Swapping Residues in a Nanobody That Grips a Mostly Greasy Helical Face

The target here is an anti-sigma factor antagonist from a Spirochaetota bacterium, and the binder is a nanobody. The site poses a mixed chemical problem. Met54, Met58, Trp59, Leu80, Val83, Leu89 and Phe92 offer greasy surface that rewards well-fitted nonpolar side chains. Around them lie polar features: Tyr48, the exposed backbone near Leu49, Ser51, Gln62, and the charged pair Glu86 and Arg88. A binder has to cover the first group without leaving the second unsatisfied.

Every structure and every effect on binding described below was computed by a predictive model, not measured at the bench. Residues are numbered sequentially along each chain as shown, not by an antibody scheme.

Target sequence: MVTVENNTITLHCEKATPDDKVEVEYAVERLLLSGATVIYFDLSKTIYLPSTLMGYLMWKKQDLQKKGKDIQIIAISSSLRKVFEETRLIEFFGIK

Starting binder sequence: QVQLQESGGGLVQAGGSLRLSCAASGTISNYIFMGWYRQAPGKEREFVATIFRGGEIFYADSVKGRFTISRDNAKNTVYLQMNSLKPEDTAVYYCAVLLDNGYYSVYWGQGTQVTVSS

Computed backbone of the complex, before any changes:
């Protein structure tokens, strides 16, 4: 399940599924249509992202940056942080 | 267990090219991405390029337009074509695979040295 508040997309699932990717894509496009320039993600509850969702986030961030917009991950679970650090996705997404 | 073996490193003059290969042994049909990282002396390991199972490709800004990642899924092999090499590209290059085993597993090769002389 995915919710949107204050230009922030929150994933409430522990293990994200392909259906969650569909909800995320819809949420991103609706926020962009409403004029959002930076879209925030809260992944603090999620320990697993499927390949298609991880690839989507990476692709969409680069696509939006070409247009002067961005995706930022503002919260991340300790489990995701470990793998993101090892694979340097922390640096890719600029997660502090 | 998955083992990764890099090859293709060496010494090359600036402006030259090298092609790195990384062959994976074991079952990797559940990989999320395969990719290349590098570590120069005294620096942290940095991202170079990845290719996702679905074919999506990502590069670090420092190598865009000069490096090309590709793969041969039948051989469980990922490649890095490095063109227009600069002294700043000198590093140990590591292959990595991120697997989905119901949890994330990251596997690393031993690395191959690339040295670019000016």
């Amino acid at each position: 399940m995915v919710t949107v508040e204050n230009n922030t997309i929150t994933l409430h699932c522990e293990k994200a599924t392909p259906d969650d990717k569909v909800e995320v894509e819809y949420a991103v496009e609706r926020l962009l249509l409403s004029g959002a320039t930076v879209i925030y993600f809260d992944l603090s509850k999620t320990i697993y992202l499927p390949s298609t969702l991880m690839g989507y986030l990476m692709w969409k961030k680069q696509d939006l940056q070409k247009k002067g917009k961005d995706i930022q991950i503002i919260a991340i679970s300790s489990s995701l942080r470990k793998v993101f650090e090892e694979t340097r996705l922390i640096e890719f997404f600029g997660i502090k | 267990q998955v083992q990764l073996q890099e090859s293709g490193g060496g010494l090359v003059q600036a402006g030259g090219s090298l092609r790195l290969s990384c062959a994976a042994s074991g079952t990797i049909s559940n990989y999320i991405f395969m990719g290349w990282y590098r570590q120069a002396p005294g620096k942290e390991r940095e991202f170079v390029a990845t290719i996702f199972r679905g074919g999506e490709i990502f590069y670090a800004d420092s190598v865009k337009g000069r490096f090309t990642i590709s793969r041969d899924n039948a051989k469980n092999t990922v490649y890095l074509q490095m063109n227009s090499l600069k002294p700043e590209d000198t590093a140990v290059y590591y292959c990595a695979v991120l697997l989905d085993n119901g949890y994330y597993s990251v596997y690393w090769g031993q690395g191959t040295q690339v040295t670019v002389s000016s």

In the starting model, the binder's CDR1 placed Ile32 and Phe33 near Ser51, Met54 and Thr87. CDR2 set Phe52 and Phe58 against the Met54 to Trp59 stretch. CDR3 brought Asp100 to Tyr48, Tyr104 to the Leu49 backbone and nearby greasy residues, and Val106 to Glu86 and Thr87. From the framework, Glu44 formed a salt bridge with the target's Arg88. Each trial below changed two binder residues in the current best design, called the parent sequence.

Trial 1 combined F52L in CDR2 with Y104Q in CDR3. For binding to the target, the pair was predicted to be beneficial, and both swaps were carried forward. Phe52 had touched Met54, Gly55 and Met58; Leu52 kept the last two. Tyr104 had reached Tyr48, Met54, Leu80 and Val83 while hydrogen bonding to the backbone of Leu49; Gln104 gave up only Leu80 and kept the bond. Smaller side chains may have let neighbors settle, since the binder's Phe33 gained Met58, but the two contributions cannot be separated.

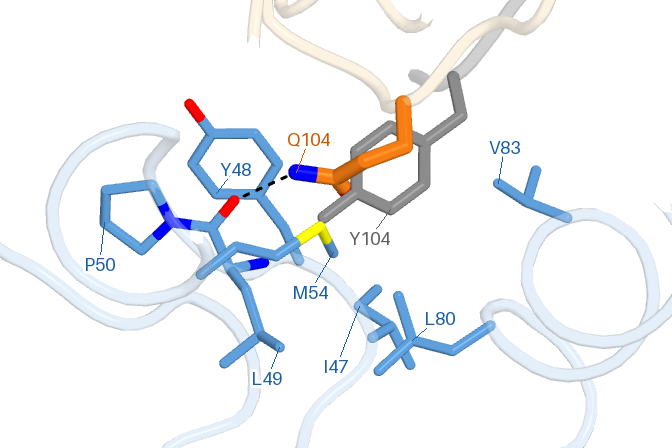
Close-up of Y104Q, with the old side chain in gray, the new one in orange, and target residues including Tyr48, Leu49, Met54 and Val83 in blue. Only one of the repeated predictions is pictured each time, with dashes for its possible hydrogen bonds; the text goes by what most predictions agree on, which may be fewer bonds.

Trial 2 combined F33T in CDR1 with Y103W in CDR3. The double variant was thought to leave this binder far less able to bind the target, so the parent sequence stood. Phe33 had rested on Met58 and Thr87, while Tyr103 had only grazed Tyr48. No reliable placement was predicted for the variant, so its new contacts are unknown. Replacing a large aromatic with small, polar threonine probably cost greasy contact, though the tryptophan could have contributed.

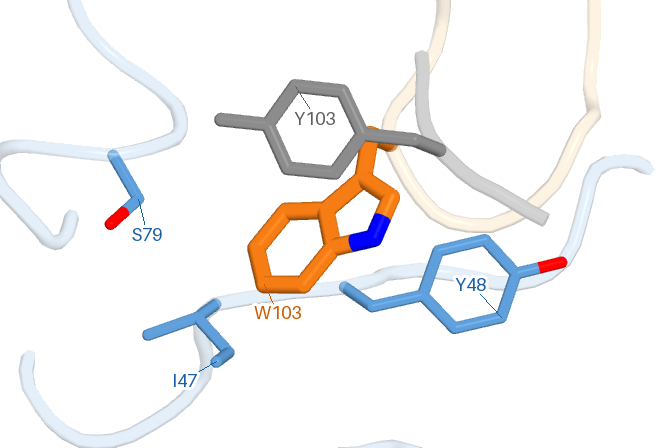
Close-up of Y103W, laid onto the earlier design's pose, near the target's Ile47, Tyr48 and Ser79.

Trial 3 combined F58L in CDR2 with D100S in CDR3. Benchmarked against the parent sequence, the variant ranked lower for predicted binding and was dropped. Leu58 still met Met58, Gln62 and Phe92, as Phe58 had. Asp100 had hydrogen bonded to Tyr48 and to the backbone of Ser51; Ser100 kept the Tyr48 bond but exchanged the other for the backbone of Leu49. The contacts do not clearly account for the loss, though leucine does lack phenylalanine's aromatic ring.

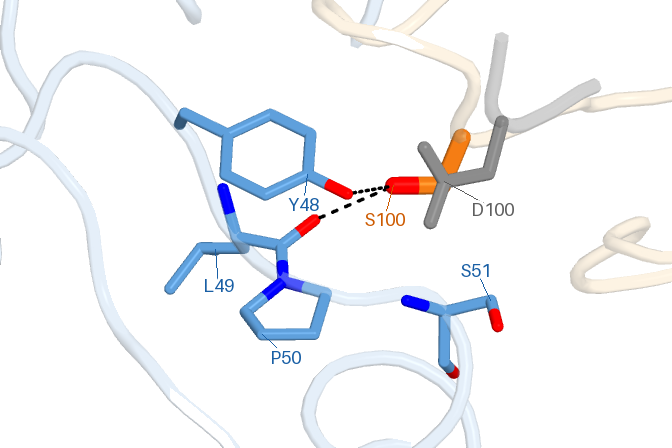
Close-up of D100S beside the target's Tyr48, Leu49, Pro50 and Ser51.

Trial 4 combined E56D in CDR2 with Q104Y in CDR3. The variant's engagement with the target likely faded, and the parent sequence was kept. Asp56 still lay against Trp59, as Glu56 had. Tyr104 retained the hydrogen bond to the Leu49 backbone and regained Leu80, but lost Tyr48. More greasy contact at position 104 evidently did not guarantee a better prediction, and the pairing leaves the cause open.

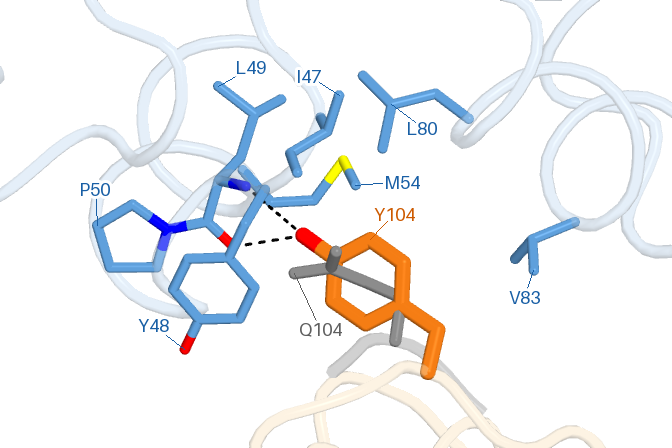
Close-up of Q104Y near the target's Tyr48, Leu49, Met54, Leu80 and Val83.

Trial 5 combined L52F and I57K, both in CDR2. With this variant on the binder, predicted affinity decreased greatly relative to the parent sequence, which remained in place. Phe52 recovered Met54 while keeping Gly55 and Met58. At position 57, however, the isoleucine's backbone had hydrogen bonded to Gln62, and Lys57 held no steady contact. Losing that backbone bond may have hurt, although the phenylalanine changed too.

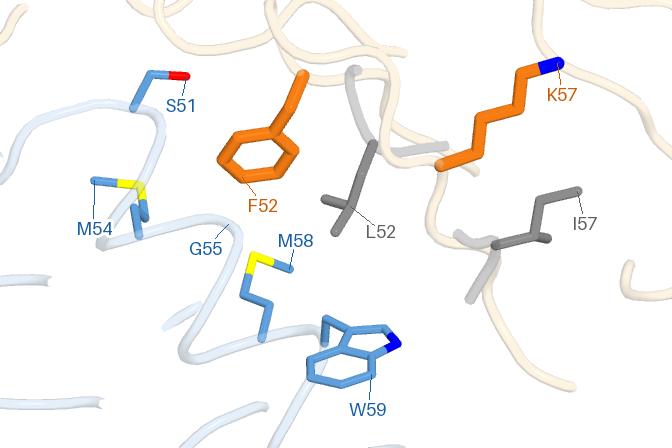
Close-up of L52F and I57K around the target's Ser51, Met54, Gly55, Met58 and Trp59.

Trial 6 combined F58W in CDR2 with L98I in CDR3. Predicted binding affinity turned out far lower, so neither swap was kept. Trp58 held Met58, Gln62 and Phe92 and added Leu89, while Ile98 gained contact with Val83 and Thr87. Elsewhere, the binder lost Ile57's backbone bond to Gln62 and Asp100's bond to the Ser51 backbone. The bulk of tryptophan may have disturbed its surroundings, but Ile98 shares the uncertainty.

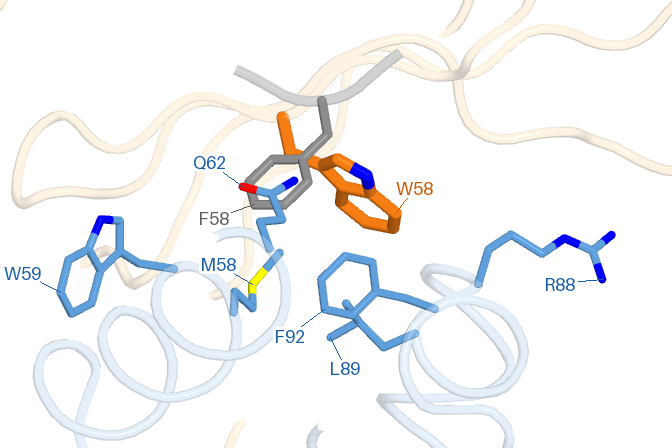
Close-up of F58W against the target's Met58, Trp59, Gln62, Arg88, Leu89 and Phe92.

Trial 7 combined G102A and V106M, both in CDR3. For binding to the target, the pair was predicted to be very harmful, and the parent sequence continued. Gly102 had made only slight contact with Tyr48, while Val106 had sat against Glu86 and Thr87. The variant had no dependable predicted placement. Methionine is longer than valine and may fit poorly there, but this pair does not isolate it.

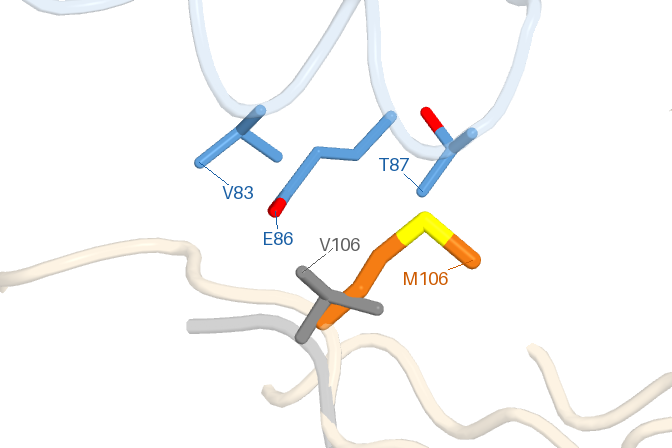
Close-up of V106M, laid onto the earlier design's pose, near the target's Val83, Glu86 and Thr87.

Trial 8 combined Y103R and V106I, again in CDR3. The double variant was thought to leave this binder less able to bind the target, and it was set aside. Arg103 grazed Tyr48 just as Tyr103 had, and Ile106 kept Glu86 and Thr87. The framework's Arg45 even gained a backbone hydrogen bond to Arg88. These contacts do not explain the decline.

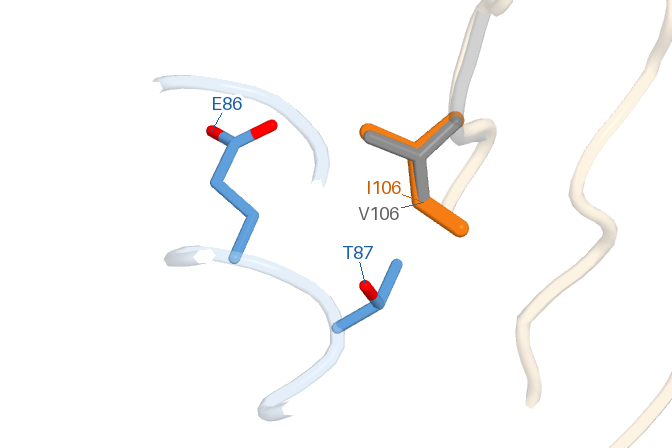
Close-up of V106I beside the target's Glu86 and Thr87.

Trial 9 combined F58S in CDR2 with D100T in CDR3. Benchmarked against the parent sequence, the variant ranked far lower for predicted binding and was not retained. Phe58 had covered Met58, Gln62 and Phe92, and Asp100 had bonded to Tyr48 and the Ser51 backbone. No trustworthy pose emerged for the replacements. Small, polar serine is a weak substitute for phenylalanine on a greasy patch, which probably contributed.

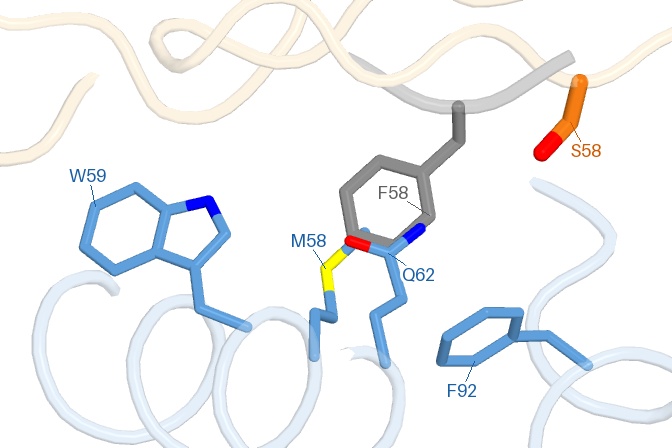
Close-up of F58S near the target's Met58, Trp59, Gln62 and Phe92.

Trial 10 combined D100S and G102L, both in CDR3. The variant's engagement with the target likely remained about steady, and the parent sequence was kept. Ser100 lost the bond to Tyr48 but hydrogen bonded to the backbones of Leu49 and Ser51. Leu102 reached Lys15, which Gly102 had not touched. The new contacts may have offset the lost one.

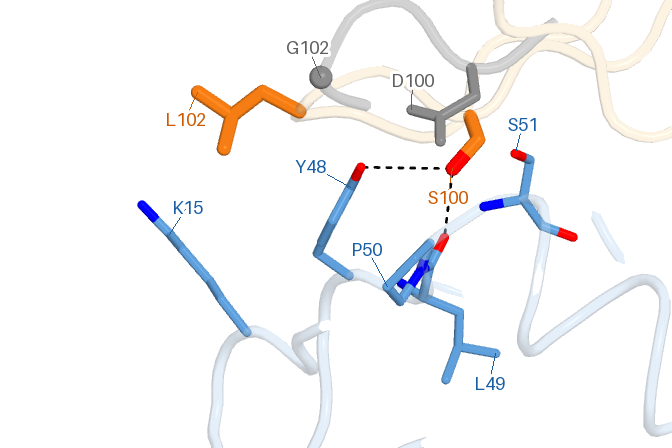
Close-up of D100S and G102L around the target's Lys15, Tyr48, Leu49, Pro50 and Ser51.

Trial 11 combined L52N in CDR2 with Q104V in CDR3. With this variant, predicted affinity decreased greatly relative to the parent sequence, which stayed unchanged. Leu52 had lain on Gly55 and Met58; Gln104 had bonded to the Leu49 backbone and touched Tyr48, Met54 and Val83. No firm placement was predicted for either new residue. The swaps put a polar group where a greasy one had been and removed a hydrogen-bonding side chain, so either could have mattered.

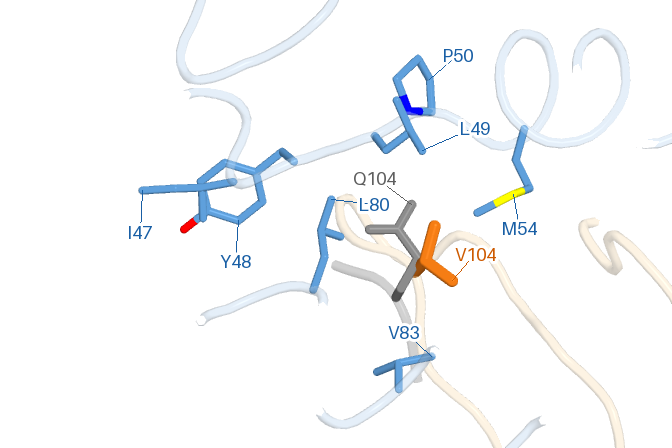
Close-up of Q104V near the target's Tyr48, Leu49, Met54, Leu80 and Val83.

Trial 12 combined L52F in CDR2 with Y103N in CDR3. Predicted binding affinity turned out far lower, and both swaps were discarded. Phe52 touched Ser51, Met54, Gly55 and Met58, more than Leu52 had, whereas Asn103 lost the slight contact with Tyr48. Meanwhile Glu56 came away from Trp59, and Ile57 lost its backbone bond to Gln62. The bulkier phenylalanine may have displaced its CDR2 neighbors.

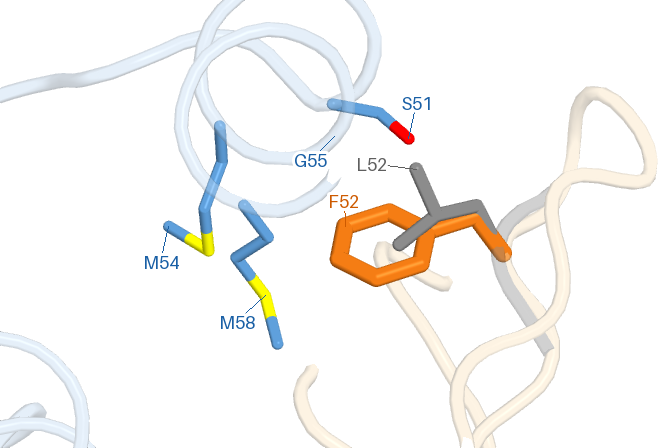
Close-up of L52F, with the old binder laid onto the new pose, near the target's Ser51, Met54, Gly55 and Met58.

Trial 13 combined I32M in CDR1 with Q104V in CDR3. For binding to the target, the pair was predicted to be very harmful, so the parent sequence remained. Met32 kept Ile32's contacts with Ser51 and Met54. Val104 touched only Leu49, losing Tyr48, Met54, Val83 and the hydrogen bond to Leu49's backbone. Valine's side chain cannot hydrogen bond, a likely part of the loss.

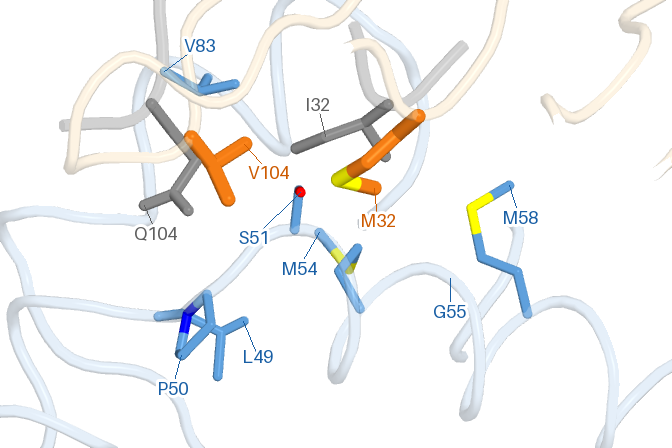
Close-up of Q104V and I32M around the target's Leu49, Ser51, Met54, Met58 and Val83.

Trial 14 combined I32L in CDR1 with F58L in CDR2. The double variant was thought to leave this binder far less able to bind the target, and it went no further. Leu32 kept Ser51 and Met54 and added Met58. Leu58 held only Phe92, giving up Met58 and Gln62, and Val106 lost Glu86. Leucine's smaller, nonaromatic side chain probably covered this patch less well.

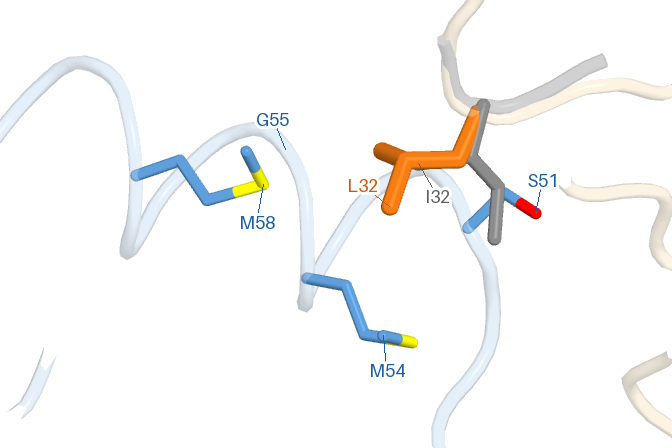
Close-up of I32L near the target's Ser51, Met54, Gly55 and Met58.

Trial 15 combined E56V and I57Q, both in CDR2. Benchmarked against the parent sequence, the variant ranked higher for predicted binding, and both swaps were carried forward. Val56 lay against Trp59, as Glu56 had, and Gln57 preserved the backbone hydrogen bond to Gln62. Nonpolar valine may suit the tryptophan better than a charged side chain, though the share due to each swap is unknown.

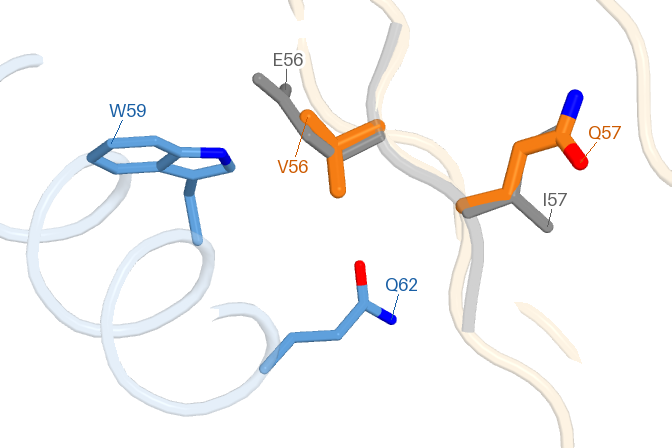
Close-up of E56V and I57Q beside the target's Trp59 and Gln62.

Trial 16 combined L52F in CDR2 with Q104Y in CDR3, tested on the new parent. The variant's engagement with the target likely faded sharply, and the parent sequence held. Phe52 kept Gly55 and Met58, and Tyr104 touched Tyr48, Met54, Leu80 and Val83 while still bonding to the Leu49 backbone. Yet Phe33 lost Met58, Val56 lost Trp59, and Gln57 lost its backbone bond to Gln62. Two larger aromatics may have crowded out those contacts.

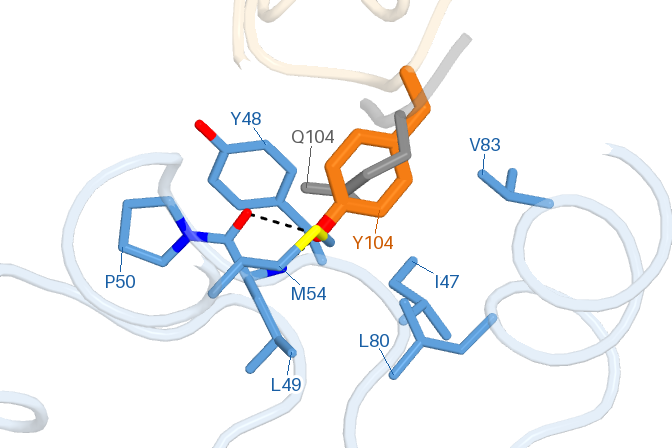
Close-up of Q104Y near the target's Tyr48, Leu49, Met54, Leu80 and Val83.

Trial 17 combined G102R and Y103R, both in CDR3. With this variant on the binder, predicted affinity decreased relative to the parent sequence, which again stood. Arg102 only skimmed Tyr48, as Gly102 had, and Arg103 found no lasting contact. Gln104 moved off Val83 and onto Tyr48. Two added positive charges gained no clear partner on the target, a plausible reason for the decline.

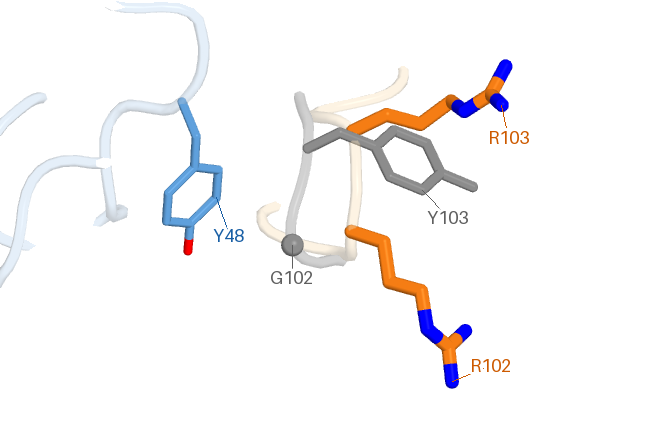
Close-up of G102R and Y103R beside the target's Tyr48.

The overall best was therefore the parent that emerged from trial 15, carrying F52L, E56V, I57Q and Y104Q. It was predicted to bind far better than the starting design, with a confidently modeled interface.

Final binder sequence: QVQLQESGGGLVQAGGSLRLSCAASGTISNYIFMGWYRQAPGKEREFVATILRGGVQFYADSVKGRFTISRDNAKNTVYLQMNSLKPEDTAVYYCAVLLDNGYQSVYWGQGTQVTVSS

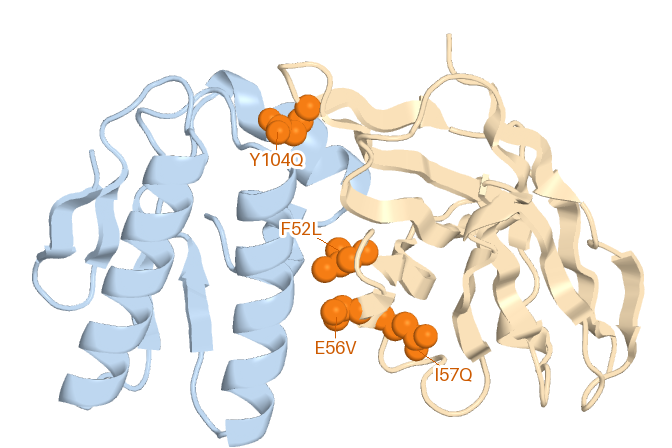
The whole final complex, with the target in pale blue, the binder in pale orange, and the side chains that differ from the start as orange spheres.

Taken together, the predictions favor a binder that covers the greasy helical face with side chains of fitting size. At position 52, leucine against Gly55 and Met58 looks preferable: phenylalanine lost in all three return trials, and asparagine lost as well, though always alongside another swap. Position 58 favors phenylalanine against Met58, Gln62 and Phe92, since leucine, tryptophan and serine all appeared in losing pairs. In CDR1, a large aromatic at 33 and isoleucine at 32 are the safer choices, on limited evidence.

The polar edge needs equal care. Position 104 favors glutamine, which bonds to the Leu49 backbone while touching greasy neighbors. Tyrosine kept that bond but still lost, and valine gave it up. Position 56 suits valine against Trp59, and position 57 should preserve its backbone bond to Gln62, as glutamine did and lysine did not. Asp100 serves Tyr48 and Ser51 well, although serine was tolerated in one pairing. Valine is the safest choice at 106, near Glu86 and Thr87. Glu44's salt bridge with Arg88 is worth keeping, though it was never tested by a swap. What to avoid is extra bulk that displaces neighboring contacts, polar replacements on the greasy patch, and arginines at 102 and 103 that find no partner.